# Designing a minibinder against UPF0102 protein DCZ34_03125

The target is UPF0102 protein DCZ34_03125 from Clostridia.

Target sequence: MNTHVVGVKGEELAKKYLQRHHYKILEQNYATKLGEIDIIAYKQKTYIFVEVKARQDTRFGLPREAVTPYKQNKIKRVAEYYLLENNLLQKQFRFDCIEVLDGKINHIENAF

Starting minibinder: MKELVKGLIDAADRFLKGELSVDEIVEVMRELKANPEVDEFYKKIAKMIIRAGEDGNTLLANVTSEFFYDFLIDELKKIEAEEAAAQ

Modelled complex:
């Protein structure tokens, strides 16, 4: 499988996971001049900006790769733009990461 | 493009300092929205500030102008870097 196909599957699995856990999906692949956010979701009066990381295998002992400070800053700027555009600045929000490994989901709330 | 960005930085800064009124920054944004030489991102920010001002939403007008100021500072840095690299 090429990397693109694995990424698409990972994002769809993350979406389904969030829906099963009662998140409302507001946007997928929200893209701006500043960058993009994989999933924007909503639950319990909170807007959740989600970065999806799809991994295939950890059997080789590689450490979990964190979202880099550079990527975090890009996501935060895109999220700020989303909140401004929709007049949501006074709402609660957070940044989550979803890791997908061999069809299994690891959901990290408040990841950054 | 450089001079436009510098002018917008100055206008946003003066608005955030209270030296421009809401009506004055809105008028600057109307001119920006009508400018055919700027991309859609600039026009979208202009529309957001205009809407906030027309709605009397001073918080949104200020926060959006602050966001725009920070964006414009980064844009000016890119322009200046490109000029330095071309010399």
């Amino acid at each position: 499988m090429n990397t693109h196909v694995v990424g698409v599957k990972g994002e769809e699995l993350a979406k389904k996971y969030l829906q099963r856990h009662h998140y409302k999906i507001l946007e997928q692949n929200y893209a701006t001049k500043l960058g993009e956010i994989d999933i924007i979701a909503y639950k319990q009066k909170t807007y959740i900006f989600v970065e999806v990381k799809a991994r295939q295998d950890t059997r080789f002992g590689l450490p979990r790769e964190a979202v880099t400070p550079y990527k975090q800053n890009k996501i935060k700027r895109v999220a700020e733009y989303y909140l401004l555009e929709n007049n949501l600045l006074q709402k609660q929000f957070r940044f989550d990461c979803i890791e997908v490994l061999d069809g299994k989901i690891n959901h990290i709330e408040n990841a950054f | 493009m450089k001079e436009l960005v510098k002018g917008l930085i100055d206008a946003a800064d003066r608005f955030l300092k209270g030296e421009l009124s809401v009506d004055e920054i809105v008028e600057v944004m109307r001119e920006l929205k009508a400018n055919p030489e700027v991309d859609e991102f600039y026009k979208k920010i202009a529309k957001m500030i205009i809407r906030a001002g027309e709605d009397g939403n001073t918080l949104l007008a200020n926060v959006t102008s602050e966001f725009f100021y920070d964006f414009l500072i980064d844009e000016l840095k890119k322009i200046e870097a490109e000029e330095a690299a071309a010399q």

Every structure and every judgment of binding here comes from computation, not from experimental measurement.

## The helical face and its margins

The first mutant, L60V, is predicted to be harmless, ranking about level with the starting design. Leu60, in the binder's helix 4, rests against the target's Asn87, whereas the shorter valine only grazes target Leu89. The position appears to tolerate a smaller hydrophobic side chain, but the swap brings no clear gain and the starting design remains the incumbent.

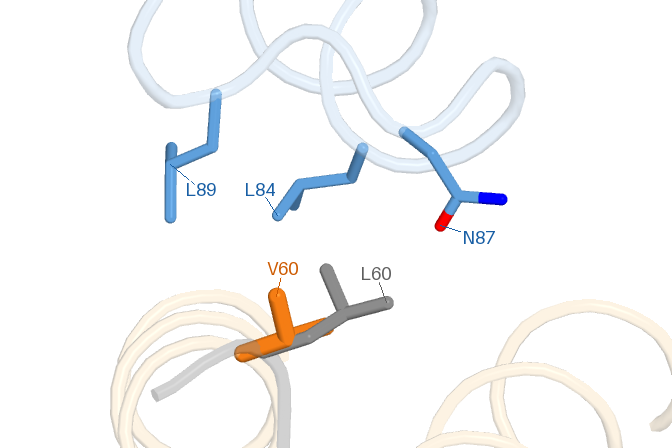
The L60V swap near target Leu84, Asn87 and Leu89, with the old side chain in gray, the new one in orange and target residues in blue. In every panel, a dashed line is a polar contact in that particular model; only those that persist from model to model count as bonds in the text.

The calculation disfavors I45A. Ile45, in the binder's helix 3, lies against the ring of target Tyr81, and with alanine there the complex cannot be modelled reliably. A lone methyl group probably covers too little of the aromatic surface, and isoleucine stays.

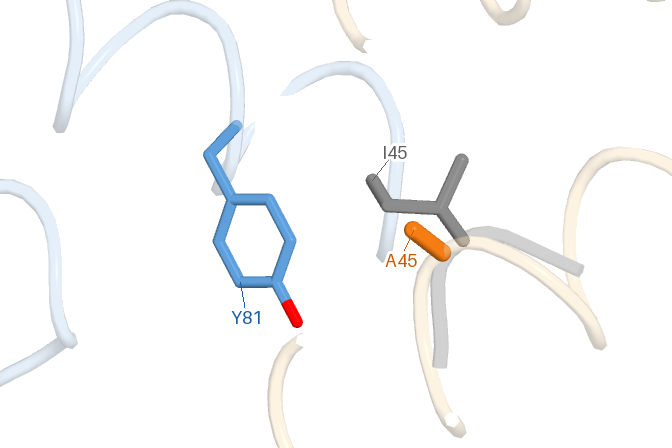
The I45A swap beside target Tyr81.

T64N is predicted to be very harmful. Thr64 of binder helix 4 makes only glancing contact with target Leu84, yet the mutant has no dependable binding arrangement. Asparagine is somewhat larger and more polar, and may be hard to accommodate beside a leucine. The swap is dropped.

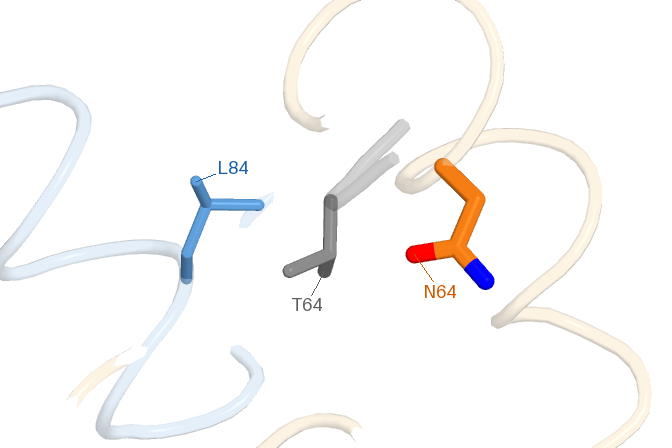
The T64N mutant laid onto the earlier design's pose, with target Leu84.

E66K is favored by the calculation and becomes the incumbent. Neither glutamate nor lysine at this helix 4 position keeps a steady contact with the target, although binder Leu60 now settles against target Leu89. Reversing the charge may act indirectly, but the local contacts do not explain the gain.

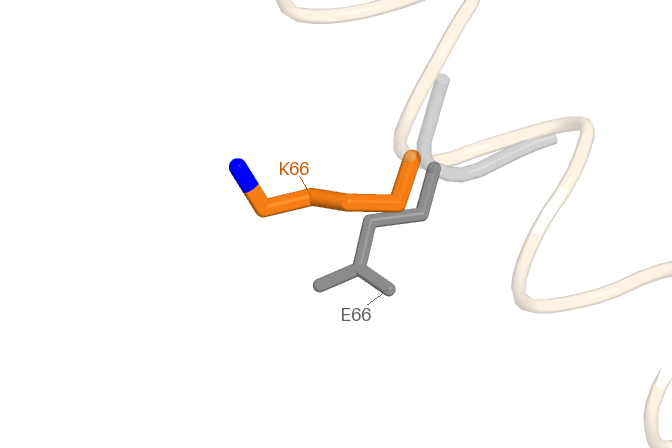
The E66K swap, with no target residue close enough to be drawn.

Made on this new background, Y42R is predicted to be harmful and is discarded. Tyr42 of binder helix 3 brushes target Lys33, whereas the arginine finds no lasting partner and the binder adopts a different pose. Repulsion between the arginine and that lysine is a plausible cause.

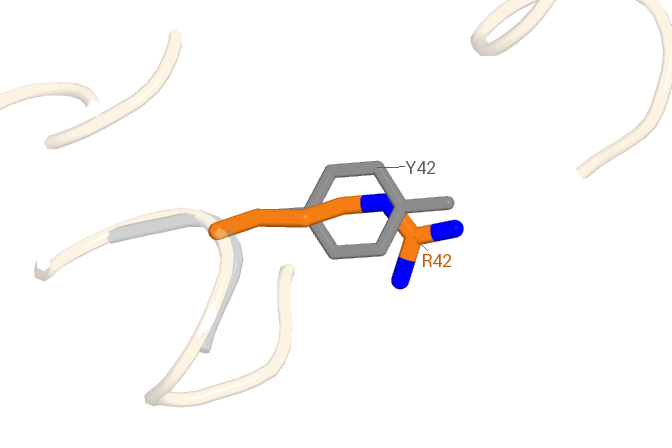
The Y42R swap with the old binder laid onto the new pose, where no target residue is close enough to be drawn.

## The aromatic patch and the connecting loop

The calculation strongly disfavors F67W. Phe67, in binder helix 4, nestles among target Leu34, Glu80, Tyr81 and Leu84. Tryptophan keeps the hydrophobic partners but loses Glu80, and the disturbance spreads: binder Leu60 leaves target Leu89, binder Val63 leaves target Leu84, and binder Phe71 leaves target Lys33. The larger ring probably prevents the helix from seating closely, so phenylalanine is retained.

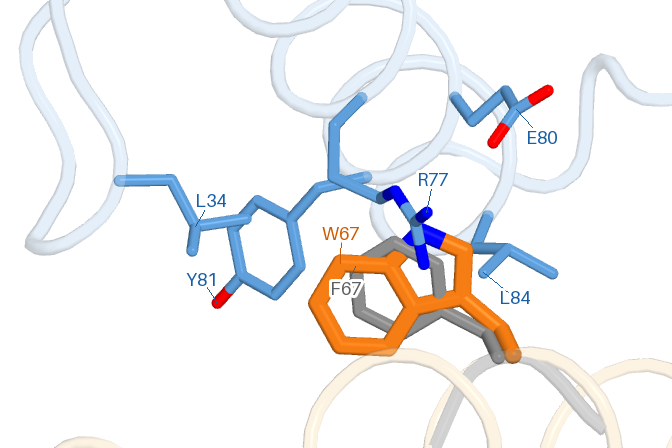
The F67W swap among target Leu34, Arg77, Glu80, Tyr81 and Leu84.

N57L is predicted to be harmful and is also set aside. Asn57, in the binder loop before helix 4, lightly touches target Asn87, while leucine makes no steady contact. Binder Leu60 and Val63 also lose their hold on target Leu89 and Leu84, respectively. Asparagine often stabilizes turns and helix starts, so the loss may reflect a change in how the loop positions the helix.

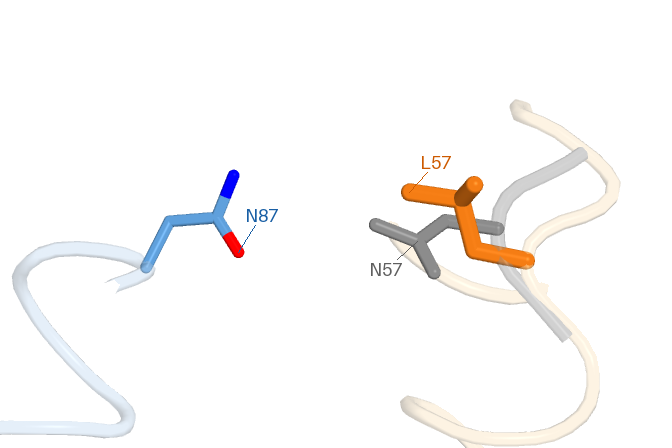
The N57L swap near target Asn87.

The double mutant F41L/F67L is strongly disfavored by the calculation. In the incumbent, Phe41 of binder helix 3 covers target Lys33, Leu34 and Tyr81, sharing the hydrophobic part of that patch with binder Phe67. With leucine at both positions, no reliable complex emerges. Hydrophobicity alone seems insufficient without the broad, flat rings, although the blame cannot be divided between the swaps.

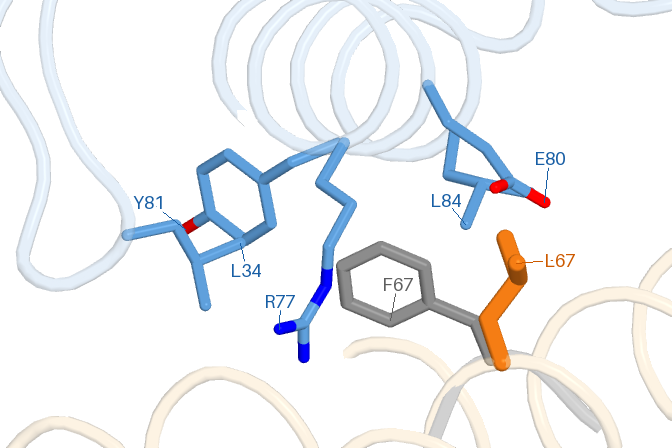
F67L from the double mutant, laid onto the earlier design's pose, with target Leu34, Glu80, Tyr81 and Leu84.

F41W/F67R is likewise predicted to be very harmful, and again the binder cannot be placed with confidence. Tryptophan adds bulk against target Lys33, Leu34 and Tyr81, while arginine brings a charge into a largely hydrophobic site near target Arg77. Either could be responsible, and the incumbent keeps both phenylalanines.

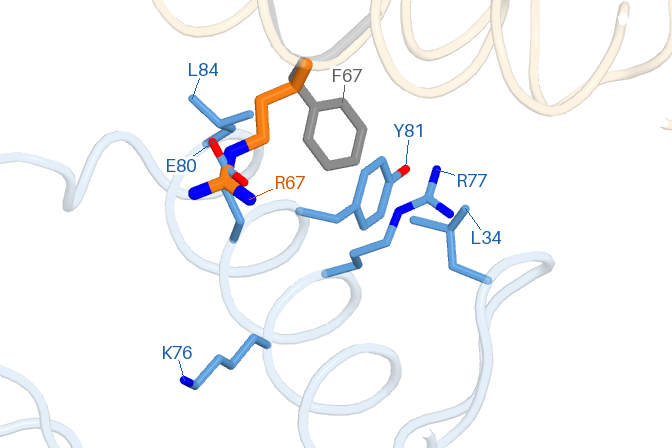
F67R from the double mutant, laid onto the earlier design's pose, with target Leu34, Lys76, Arg77, Glu80, Tyr81 and Leu84.

## The rim of helix 3 and position 64

Y42E/K44Q is predicted to be helpful, and both helix 3 swaps join E66K in the incumbent. Binder Glu42 grazes target Lys33, as the tyrosine did, but offers a complementary charge. Binder Lys44 only skimmed target Tyr81, whereas glutamine also reaches target Glu85. Farther away, binder Leu59 gains contact with target Gln90, and binder Leu60 with target Leu84 and Asn87. The whole interface seems to sit more snugly, though this mutant cannot assign the credit to either swap.

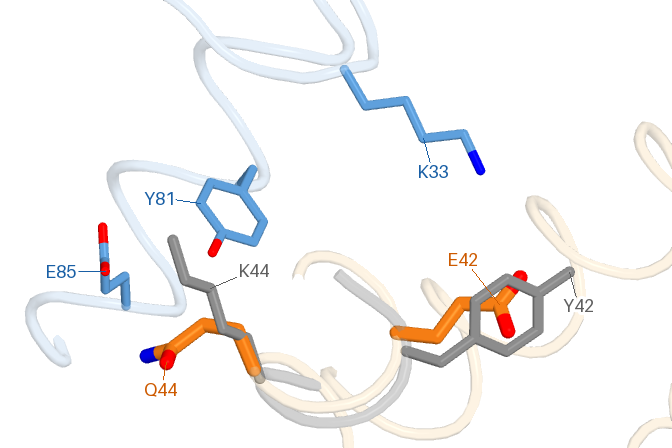
The Y42E/K44Q swaps with target Lys33, Tyr81 and Glu85.

The calculation disfavors T64M. Like threonine, methionine only brushes target Leu84. Binder Glu42 gains a salt bridge to target Lys33, but the recently acquired contacts of binder Leu59 and Leu60 disappear. The longer side chain may shift the binder, trading packing at one end for an ion pair at the other. Thr64 stays.

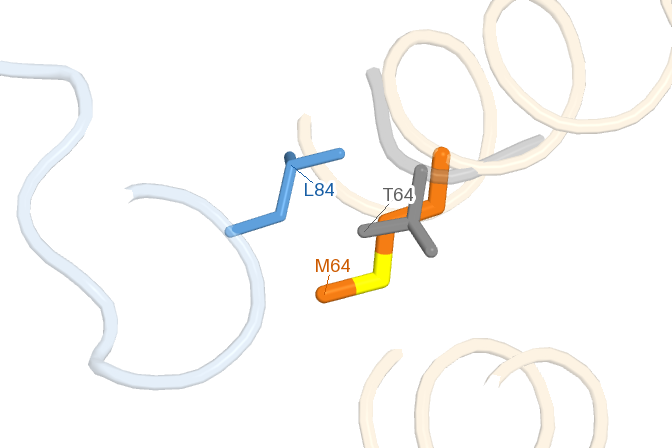
The T64M swap beside target Leu84.

E42N is predicted to be very harmful and is rejected. Asparagine loses the glutamate's light contact with target Lys33, while binder Leu59 slips off target Gln90 and binder Leu60 off target Leu84 and Asn87. This single swap shows that the identity of residue 42 matters to the prediction. Together with the arginine result, it suggests that a negative charge with enough reach suits the neighborhood of the target's lysine.

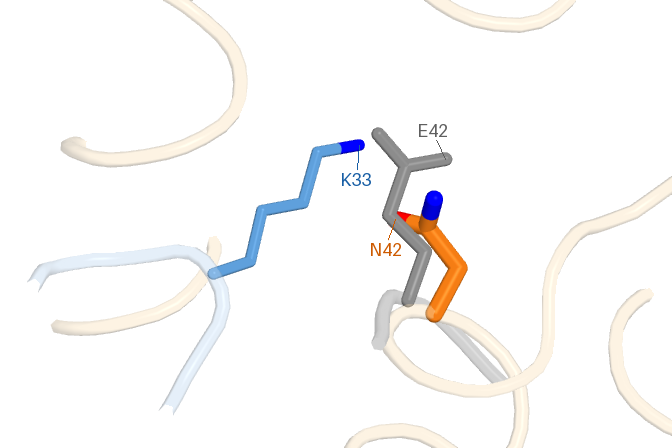
The E42N swap near target Lys33.

T64W is strongly disfavored by the calculation. Where threonine scarcely meets target Leu84, tryptophan spreads across target Tyr81, Leu84 and Glu85. Those are the very partners of Met48 in binder helix 3, which now loses them all, so the new contacts apparently come by displacing existing ones. Asparagine, methionine and tryptophan differ in chemistry but are all larger than threonine, which suggests that space is limiting. The incumbent is unchanged.

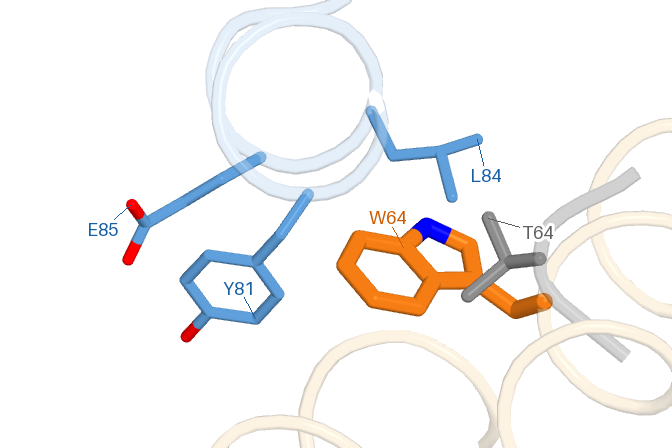
The T64W swap against target Tyr81, Leu84 and Glu85.

## The flanks at target Leu89 and Leu34

V63R is predicted to be helpful and enters the incumbent. Val63 of binder helix 4 has lain against target Leu84 and Leu89, while arginine touches only Leu89. Its long aliphatic stem can presumably cover the leucine while the charged tip stays in water. Target Glu80 is nearby, but no salt bridge appears, and the contacts alone do not account for the improvement.

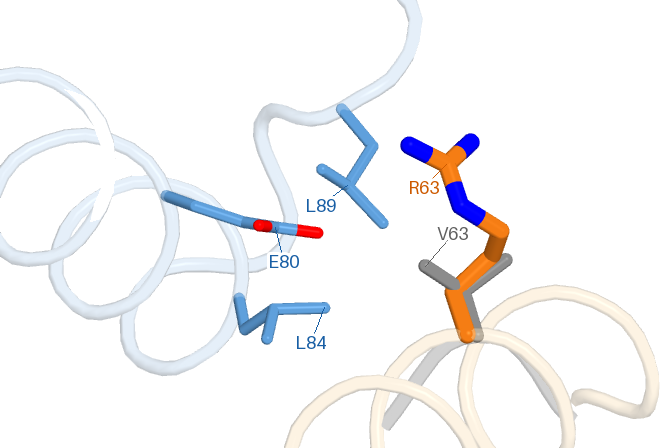
The V63R swap with target Glu80, Leu84 and Leu89.

Reversing that charge with R63E is predicted to be harmless, with little difference from the incumbent. Glutamate keeps the contact with target Leu89, despite bringing a like charge close to target Glu80. This argues against attraction to Glu80 as the source of arginine's advantage over valine. A flexible stem with a polar end, common to both residues, is a likelier explanation. With no clear gain, Arg63 stays.

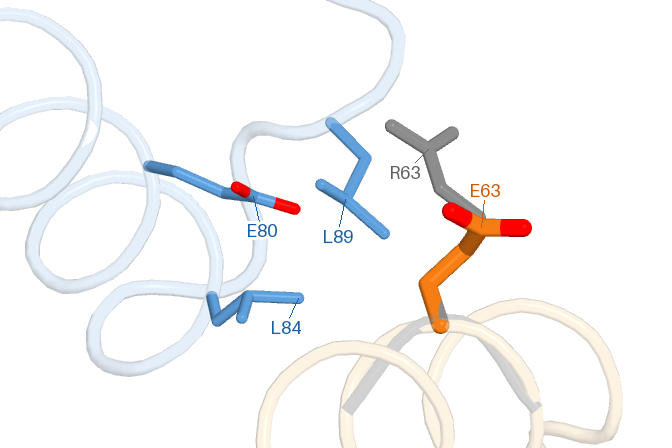
The R63E swap with target Glu80, Leu84 and Leu89.

The calculation disfavors F41T/F71L. Binder Thr41 still meets target Lys33 and Leu34, but no longer reaches Tyr81. In helix 4, binder Leu71 keeps the phenylalanine's contact with target Leu34 and exchanges Lys33 for Arg77. New contacts form between binder Asp39 and target Lys33, binder Ile45 and target Tyr81, and binder Phe67 and target Arg77, while binder Leu59 loses target Gln90. This rearrangement apparently fails to compensate for the missing rings. The swaps' separate effects are unknown, and neither is kept.

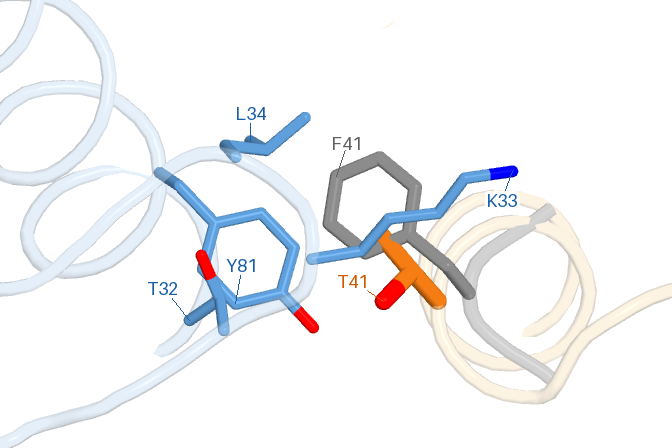
F41T from the double mutant, with target Thr32, Lys33, Leu34 and Tyr81.

## The assembled interface

The best design overall carries Y42E/K44Q/V63R/E66K. The calculation favors it over the starting design by a wide margin and models its interface with confidence.

Final minibinder: MKELVKGLIDAADRFLKGELSVDEIVEVMRELKANPEVDEFEKQIAKMIIRAGEDGNTLLANRTSKFFYDFLIDELKKIEAEEAAAQ

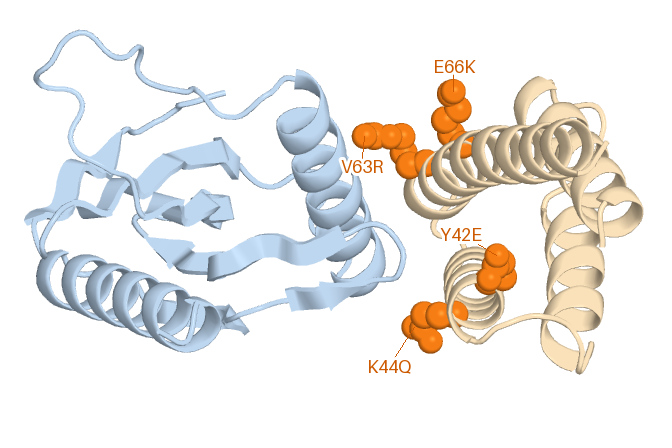
The whole final complex, with the target in pale blue, the binder in pale orange and side chains that differ from the start as orange spheres.

## What this target wants from a binder

The predictions favor a hydrophobic center over target Leu34, Tyr81 and Leu84, supplied by binder Phe41, Met48, Phe67 and Phe71. The case for phenylalanine is clearest at binder position 67, where tryptophan alone is strongly disfavored, whereas the evidence at 41 and 71 comes from paired swaps. Binder position 45 does better with isoleucine than alanine, although it is not among the final model's main contacts.

Around this center, the favored design uses complementary polar groups. Binder Asp39 and Asp74 form salt bridges with target Lys33 and Arg77, respectively, binder Gln44 hydrogen-bonds to target Glu85, and glutamate is preferred at binder position 42, near the same lysine. At the other end, binder Leu59 meets target Gln90, binder Leu60 meets target Leu84 and Asn87, and a flexible arginine or glutamate at binder position 63 covers target Leu89. Binder Lys66 is favored without any steady contact.

The predictions argue against enlarging binder Thr64, replacing the binder's loop residue Asn57 with leucine, putting arginine or asparagine at binder position 42, or removing the central aromatic rings. They favor keeping the core's fit intact while tuning the residues at its edge.